# Fitting a Nanobody to a Spo0E-like Protein, One Replacement at a Time

The target is the Spo0E like sporulation regulatory protein from *Priestia koreensis*.

Target sequence: MKLENYQVVRGLEDSYCMSRRELVEKIEETREHMIRLGLEEGLVSNNTIVVSQILDQLLNKLDKISLEH

Starting nanobody, numbered straight along the chain: QVQLVESGGGLVQAGGSLRLSCAASGYTSSIDFMGWFRQAPGKEREGVAAMDVSGDLTLYADSVKGRFTISRDKGKNTVYLQMDSLKPEDTATYYCAAMTYRRGAGISGHWGQGTQVTVSS

Nothing here was tested in an assay: the structures and every effect on binding are a model's predictions.

## CDR1 and CDR2 beside target Arg31 and Ile35

The first candidate changes the baseline, which is always the best design so far and here is the starting nanobody, by F33L and D52T. As for this pair, the binder is predicted to end up binding much worse, so the baseline stays. In the baseline, binder Phe33 in CDR1 packs against target Ile35 and Leu43, while binder Asp52 in CDR2 forms a salt bridge with target Arg31. The model cannot place the new interface reliably, so its contacts explain little. Threonine has no charge to offer Arg31, and leucine lacks phenylalanine's aromatic ring; either loss may contribute.

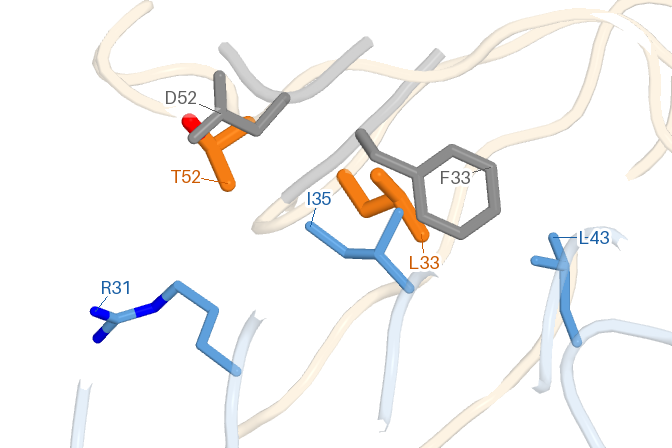
F33L and D52T near target Arg31, Ile35 and Leu43, with old side chains gray, new ones orange and the target's residues blue. Only one of the repeated predictions is pictured each time, with dashes for its possible hydrogen bonds; the text goes by what most predictions agree on, which may be fewer bonds.

The next candidate carries D52E and L57P, both in CDR2. With them, the nanobody is probably a weaker binder than the baseline, which is kept. Glu52 preserves the salt bridge with target Arg31 and also touches Ile35. Binder Leu57 rests on target Glu32 and Ile35, but Pro57 keeps only Glu32. Proline's rigid ring plausibly fits here less well than leucine's flexible chain, though the two replacements are not separated.

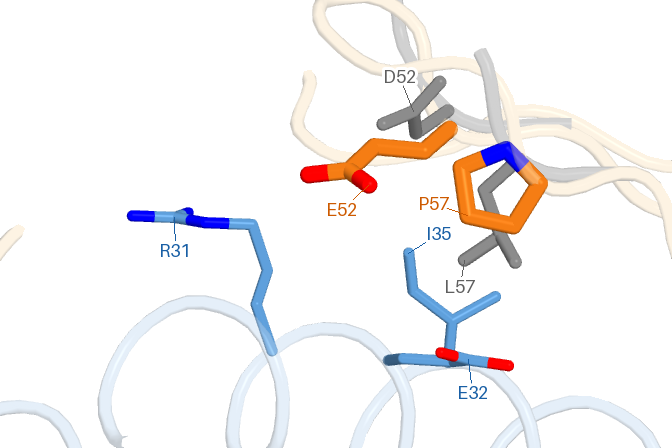
D52E and L57P near target Arg31, Glu32 and Ile35.

## CDR3 along the target's helices

Another candidate joins L57P to Y101Q. Predicted outcome: a large loss of affinity, and the baseline is unchanged. Binder Tyr101, in CDR3, lies against target Met34, Ser52, Leu55 and Leu59, and its side chain hydrogen-bonds to both the backbone and the side chain of Asp56. No trustworthy placement emerges for the new version. Glutamine is polar but has no aromatic ring, so it is probably a poor substitute for tyrosine's packing; Pro57 may share the blame.

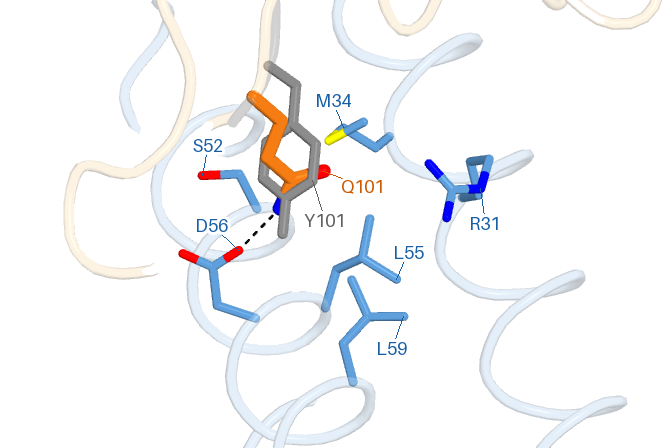
Y101Q near target Arg31, Met34, Ser52, Leu55, Asp56 and Leu59.

A50R in CDR2 and I107L in CDR3 come next. Their predicted effect is unfavorable for binding, and the baseline remains. Arg50 still packs on target Leu39, as Ala50 does. Leu107 gives up Val44 but keeps Thr48 and Ile49, adding Met34 and Ser52. Elsewhere, binder Asp52 loses its salt bridge with Arg31, and Gly104 loses its backbone hydrogen bond to Asp56. A charged arginine is probably a poor match for greasy Leu39, but the pair is judged only together.

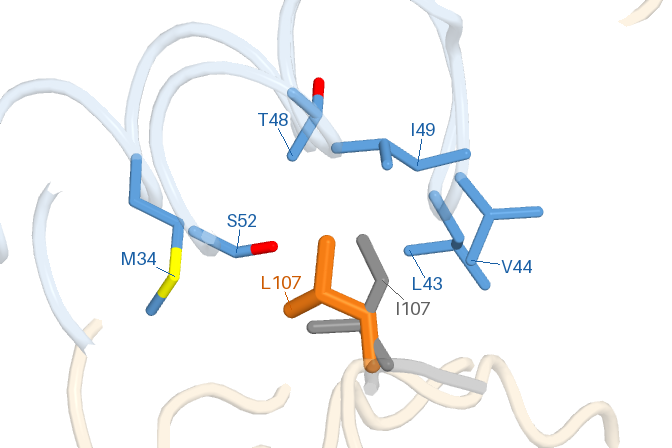
I107L near target Met34, Leu43, Val44, Thr48, Ile49 and Ser52.

Now L57M, L59W and R103Q are tried together. As for this trio, the binder is predicted to end up binding worse, and the baseline stands. Met57 keeps leucine's contacts. Trp59 exchanges target Ile35 and Arg36 for Leu39. Binder Arg103 packs on target Asp56 and Leu59, hydrogen-bonds to Leu59's backbone and forms a salt bridge with Asp63; Gln103 keeps Leu59 and hydrogen-bonds to Asn60 and Asp63. Losing the positive charge opposite Asp63 is a likely cost, though not an isolated one.

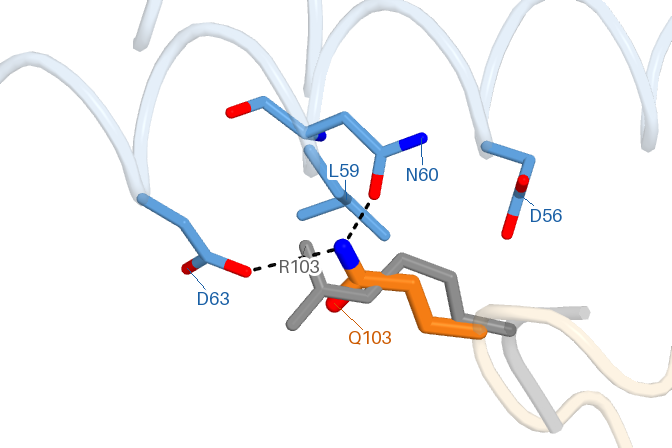
R103Q near target Asp56, Leu59, Asn60 and Asp63.

The following candidate places two aromatics side by side in CDR3: G109F and H110F. Carrying them, the nanobody is probably a much weaker binder than the baseline, which is retained. Binder Gly109 lies only lightly against target Leu43 and Val44, and His110 lightly against Leu43. With the replacements, the modelled interface is too uncertain to read. Bulk is the simplest suspect, since phenylalanine is far larger than glycine.

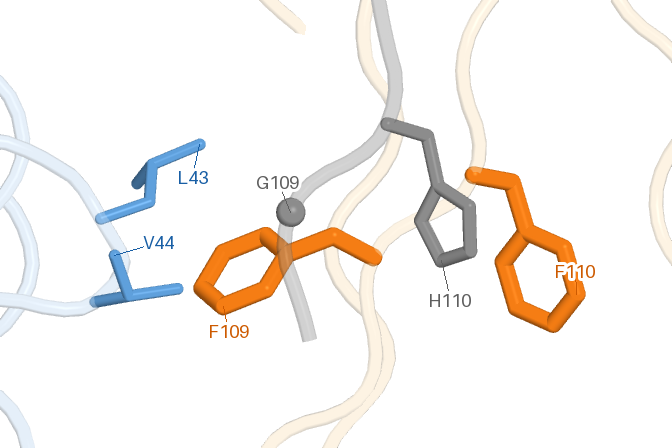
G109F and H110F near target Leu43 and Val44.

## CDR1 and CDR2 across target Arg31 and Leu39

D32E and D52Y form the next candidate. Predicted outcome: no clear change in affinity, so the baseline is not replaced. Glu32 keeps Asp32's salt bridge with target Arg31 and adds contact with Met34. Tyr52 loses the second salt bridge to Arg31 but packs on Arg31 and Ile35, while binder Leu57 loses Ile35. The new packing may offset the missing charge pair.

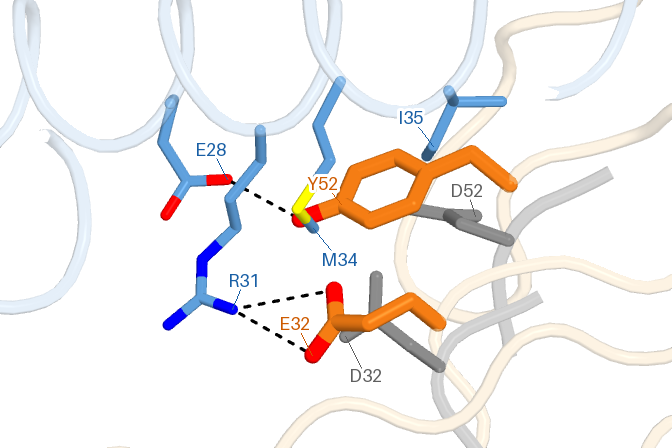
D32E and D52Y near target Glu28, Arg31, Met34 and Ile35.

The next candidate changes CDR2 by A50L and L57I. The predicted effect is favorable for binding, and both replacements are carried into a new baseline. Ala50 reaches only target Leu39; Leu50 covers Ile35, Gly38, Leu39 and Leu43. Ile57 keeps Glu32 and Ile35 and adds Arg31. Binder Phe33 trades Leu43 for Met34, and Phe37 releases Leu39. A larger hydrophobic side chain at position 50 probably covers this greasy patch better, although Ile57 may also help.

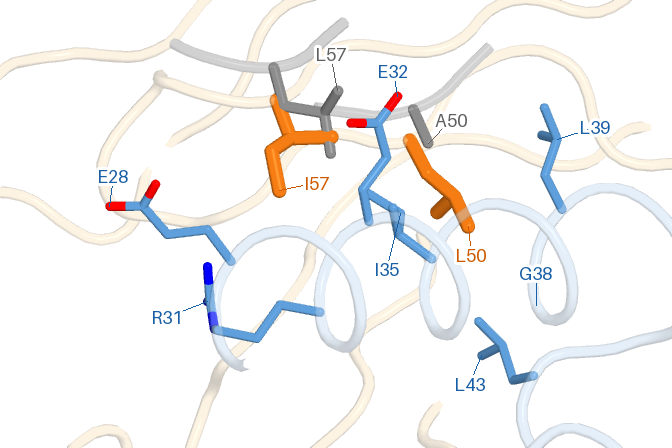
A50L and L57I near target Glu28, Arg31, Glu32, Ile35, Gly38, Leu39 and Leu43.

## CDR2 and CDR3 around the same helices

On that baseline, a candidate combines M51K, Y101N and R103S. As for these three, the binder is predicted to end up binding worse, and they are dropped. Met51 has only a light contact with target Ile35, and Lys51 has no lasting one. Asn101 keeps a hydrogen bond to Asp56 but loses the packing on Ser52, Leu55 and Leu59. Ser103 loses every steady contact that Arg103 makes. The shorter, nonaromatic Asn101 and uncharged Ser103 plausibly both weaken the interface.

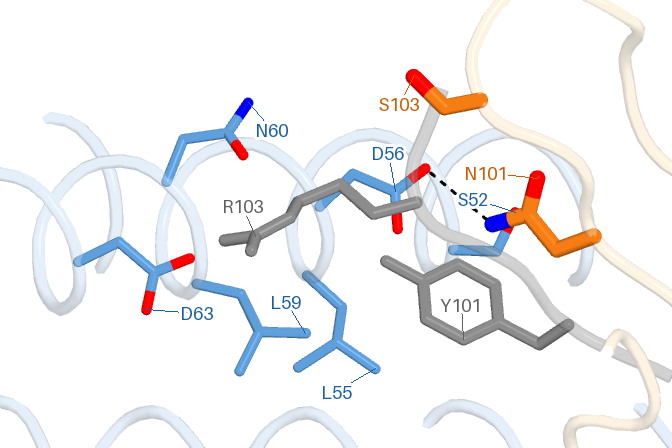
Y101N and R103S near target Ser52, Leu55, Asp56, Leu59, Asn60 and Asp63.

L50A, which restores the starting residue, is then paired with R103P. Carrying this pair, the nanobody is probably a weaker binder than the baseline, which stays. Ala50 retreats to target Leu39 alone. Pro103 only grazes Asp56 and Leu59, without arginine's hydrogen bond or its salt bridge to Asp63. Less hydrophobic cover and a missing charge are both reasonable explanations; their shares are unknown.

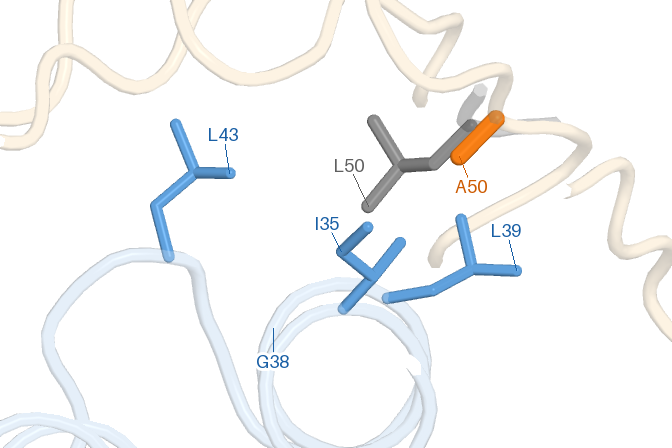
L50A near target Ile35, Gly38, Leu39 and Leu43.

A further candidate contains D32H, R103Y and I107V. Predicted outcome: a loss of affinity, with the baseline kept. His32 loses the salt bridge with target Arg31 and only brushes Met34. Tyr103 lightly touches Asp56. Val107 keeps Ile49 but not Val44 or Thr48, and binder Tyr101 loses its packing on Ser52, Leu55 and Leu59. The loss of two salt bridges probably hurts, but valine's own effect cannot be extracted.

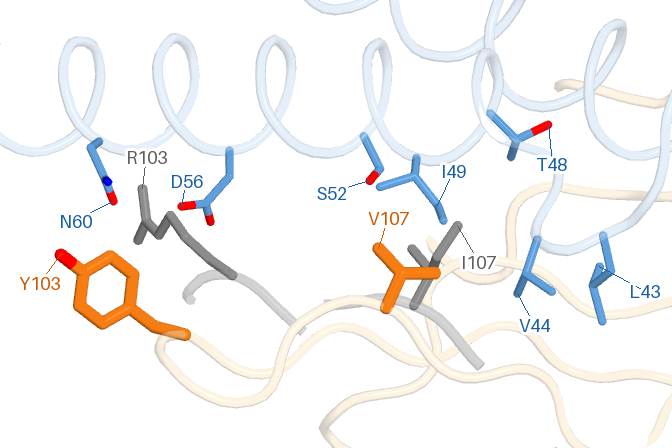
R103Y and I107V near target Leu43, Val44, Thr48, Ile49, Ser52, Asp56 and Asn60.

L50P and G109A are tried next. Their predicted effect is strongly unfavorable for binding, and the baseline is untouched. Leu50 covers target Ile35, Gly38, Leu39 and Leu43, while Gly109 lies lightly against Leu43 and Val44. The model finds no dependable arrangement for the altered binder. Proline's rigidity may disturb CDR2, but the contacts cannot confirm this or clear Ala109.

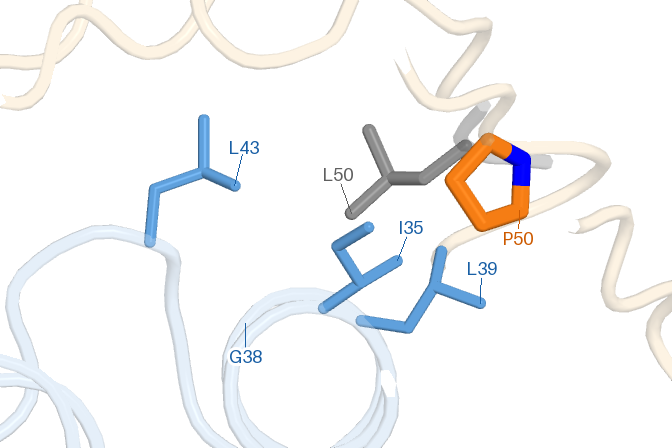
L50P near target Ile35, Gly38, Leu39 and Leu43.

F33Y, Y101L and R103K make up another candidate. As for this set, the binder is predicted to end up binding much worse, and the baseline holds. Phe33 now packs on target Arg31, Met34 and Ile35; Tyr101 and Arg103 serve the Asp56, Leu59 and Asp63 region. With the modelled pose unreliable, the new contacts are unknown. Leu101 cannot supply tyrosine's side-chain hydrogen bonds, a plausible cost. Lys103 keeps the positive charge, so charge alone does not rescue the set.

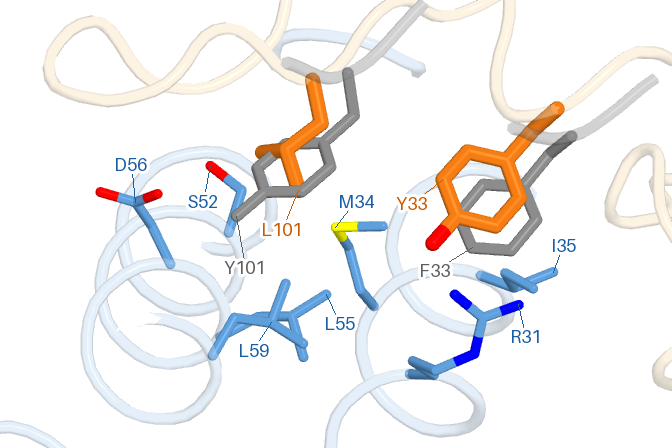
F33Y and Y101L near target Arg31, Met34, Ile35, Ser52, Leu55, Asp56 and Leu59.

The next candidate has L59I in CDR2 and M99Q in CDR3. Carrying both, the nanobody is probably a stronger binder than the baseline, and it becomes the new one. Ile59 keeps target Ile35 and Arg36 and adds Leu39. Met99 packs on Met34 and Leu43; Gln99 loses Met34 but keeps Leu43 and gains a side-chain hydrogen bond to its backbone. Polar glutamine can make a bond that methionine's side chain does not make here, which may help alongside Ile59.

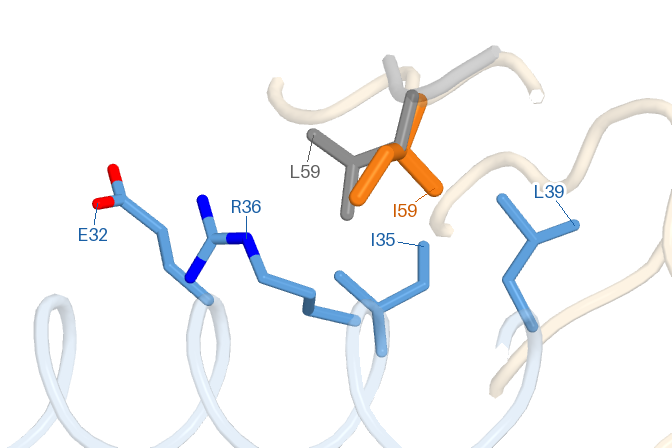
L59I near target Glu32, Ile35, Arg36 and Leu39.

D52M, G104N and I107V are then added together. Predicted outcome: a gain in affinity, so all three carry forward. Met52 gives up the salt bridge with target Arg31 but packs on Arg31, Glu32 and Ile35. Asn104 keeps the backbone hydrogen bond to Asp56, packs on it and adds a hydrogen bond to Asn60. Val107 keeps isoleucine's contacts with Val44, Thr48, Ile49 and Ser52. The added side-chain contacts at 52 and 104 probably outweigh the lost charge pair, but no single replacement earns the credit.

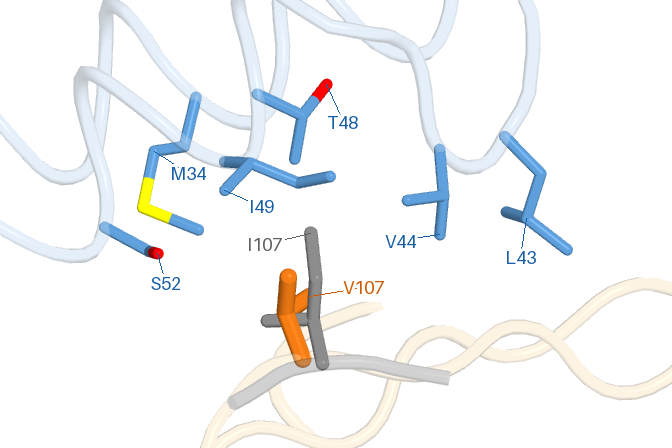
I107V near target Met34, Leu43, Val44, Thr48, Ile49 and Ser52.

## CDR2 and CDR3 near target Arg31 and Val44

S54L and G109R are tested on this baseline. Their predicted effect is strongly unfavorable for binding, and neither is kept. Binder Ser54 hydrogen-bonds to target Arg31, which leucine's side chain cannot do. Arg109 puts a large, charged group where glycine lies lightly against Leu43 and Val44. Either change could be harmful, but the modelled interface is too unsettled to say.

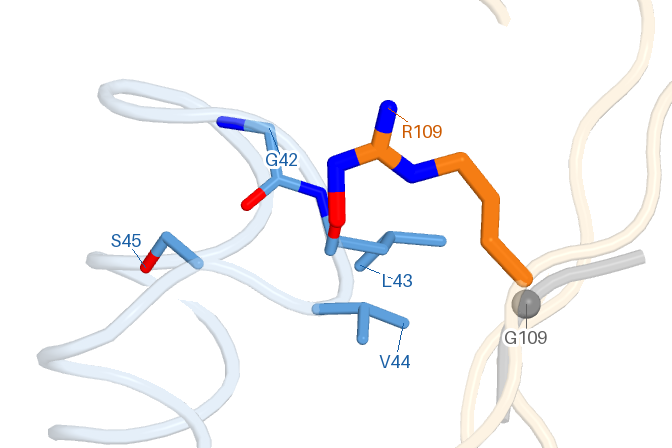
G109R near target Gly42, Leu43, Val44 and Ser45.

Another candidate pairs L50P with S108F. As for this pair, the binder is predicted to end up binding much worse, and the baseline remains. Leu50 packs on target Ile35, Gly38 and Leu39; Ser108 only skims Val44. Again no interface can be read with confidence. Proline's rigidity and phenylalanine's bulk are both possible causes.

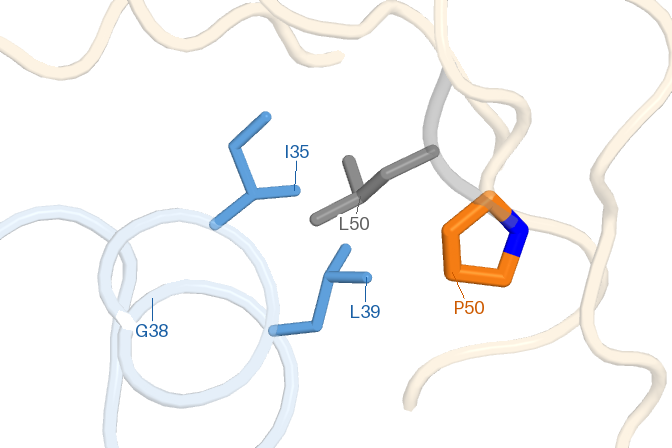
L50P near target Ile35, Gly38 and Leu39.

## The assembled interface

The overall best is the baseline carrying A50L, D52M, L57I, L59I, M99Q, G104N and I107V. It is predicted to bind much more strongly than the starting nanobody, through a confidently modelled interface.

Final sequence: QVQLVESGGGLVQAGGSLRLSCAASGYTSSIDFMGWFRQAPGKEREGVALMMVSGDITIYADSVKGRFTISRDKGKNTVYLQMDSLKPEDTATYYCAAQTYRRNAGVSGHWGQGTQVTVSS

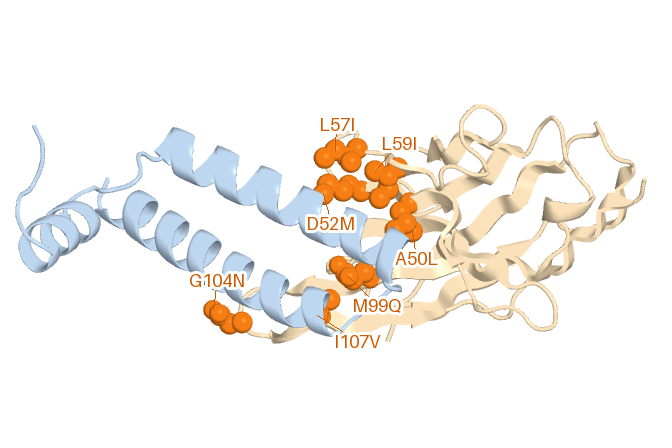
The whole final complex, with the target pale blue, the binder pale orange and the side chains that differ from the start shown as orange spheres.

## What this target wants from a binder

The predictions favor a hydrophobic CDR2 against target Ile35 and Leu39: leucine at binder position 50, methionine at 52 and isoleucine at 59. Proline at 50 is best avoided, as both candidates carrying it fare much worse. Position 52 need not be acidic, provided other contacts compensate. Isoleucine suits 57, while proline there appears only in weaker candidates.

Near target Arg31, an acidic residue at 32 and serine at 54 look worth keeping. Phe33 also deserves caution: leucine and tyrosine there both appear in much weaker candidates, though never alone.

In CDR3, the predictions favor Tyr101 for packing and hydrogen bonds around Asp56, and Arg103 for its salt bridge with Asp63. Every replacement tried at either position accompanies a predicted loss, always with other changes. Gln99 and Asn104 add useful polar contacts, while a branched hydrophobic residue, isoleucine or valine, suits 107. Gly109 is safest left alone: phenylalanine, alanine and arginine all coincide with large predicted losses, although their partners may contribute.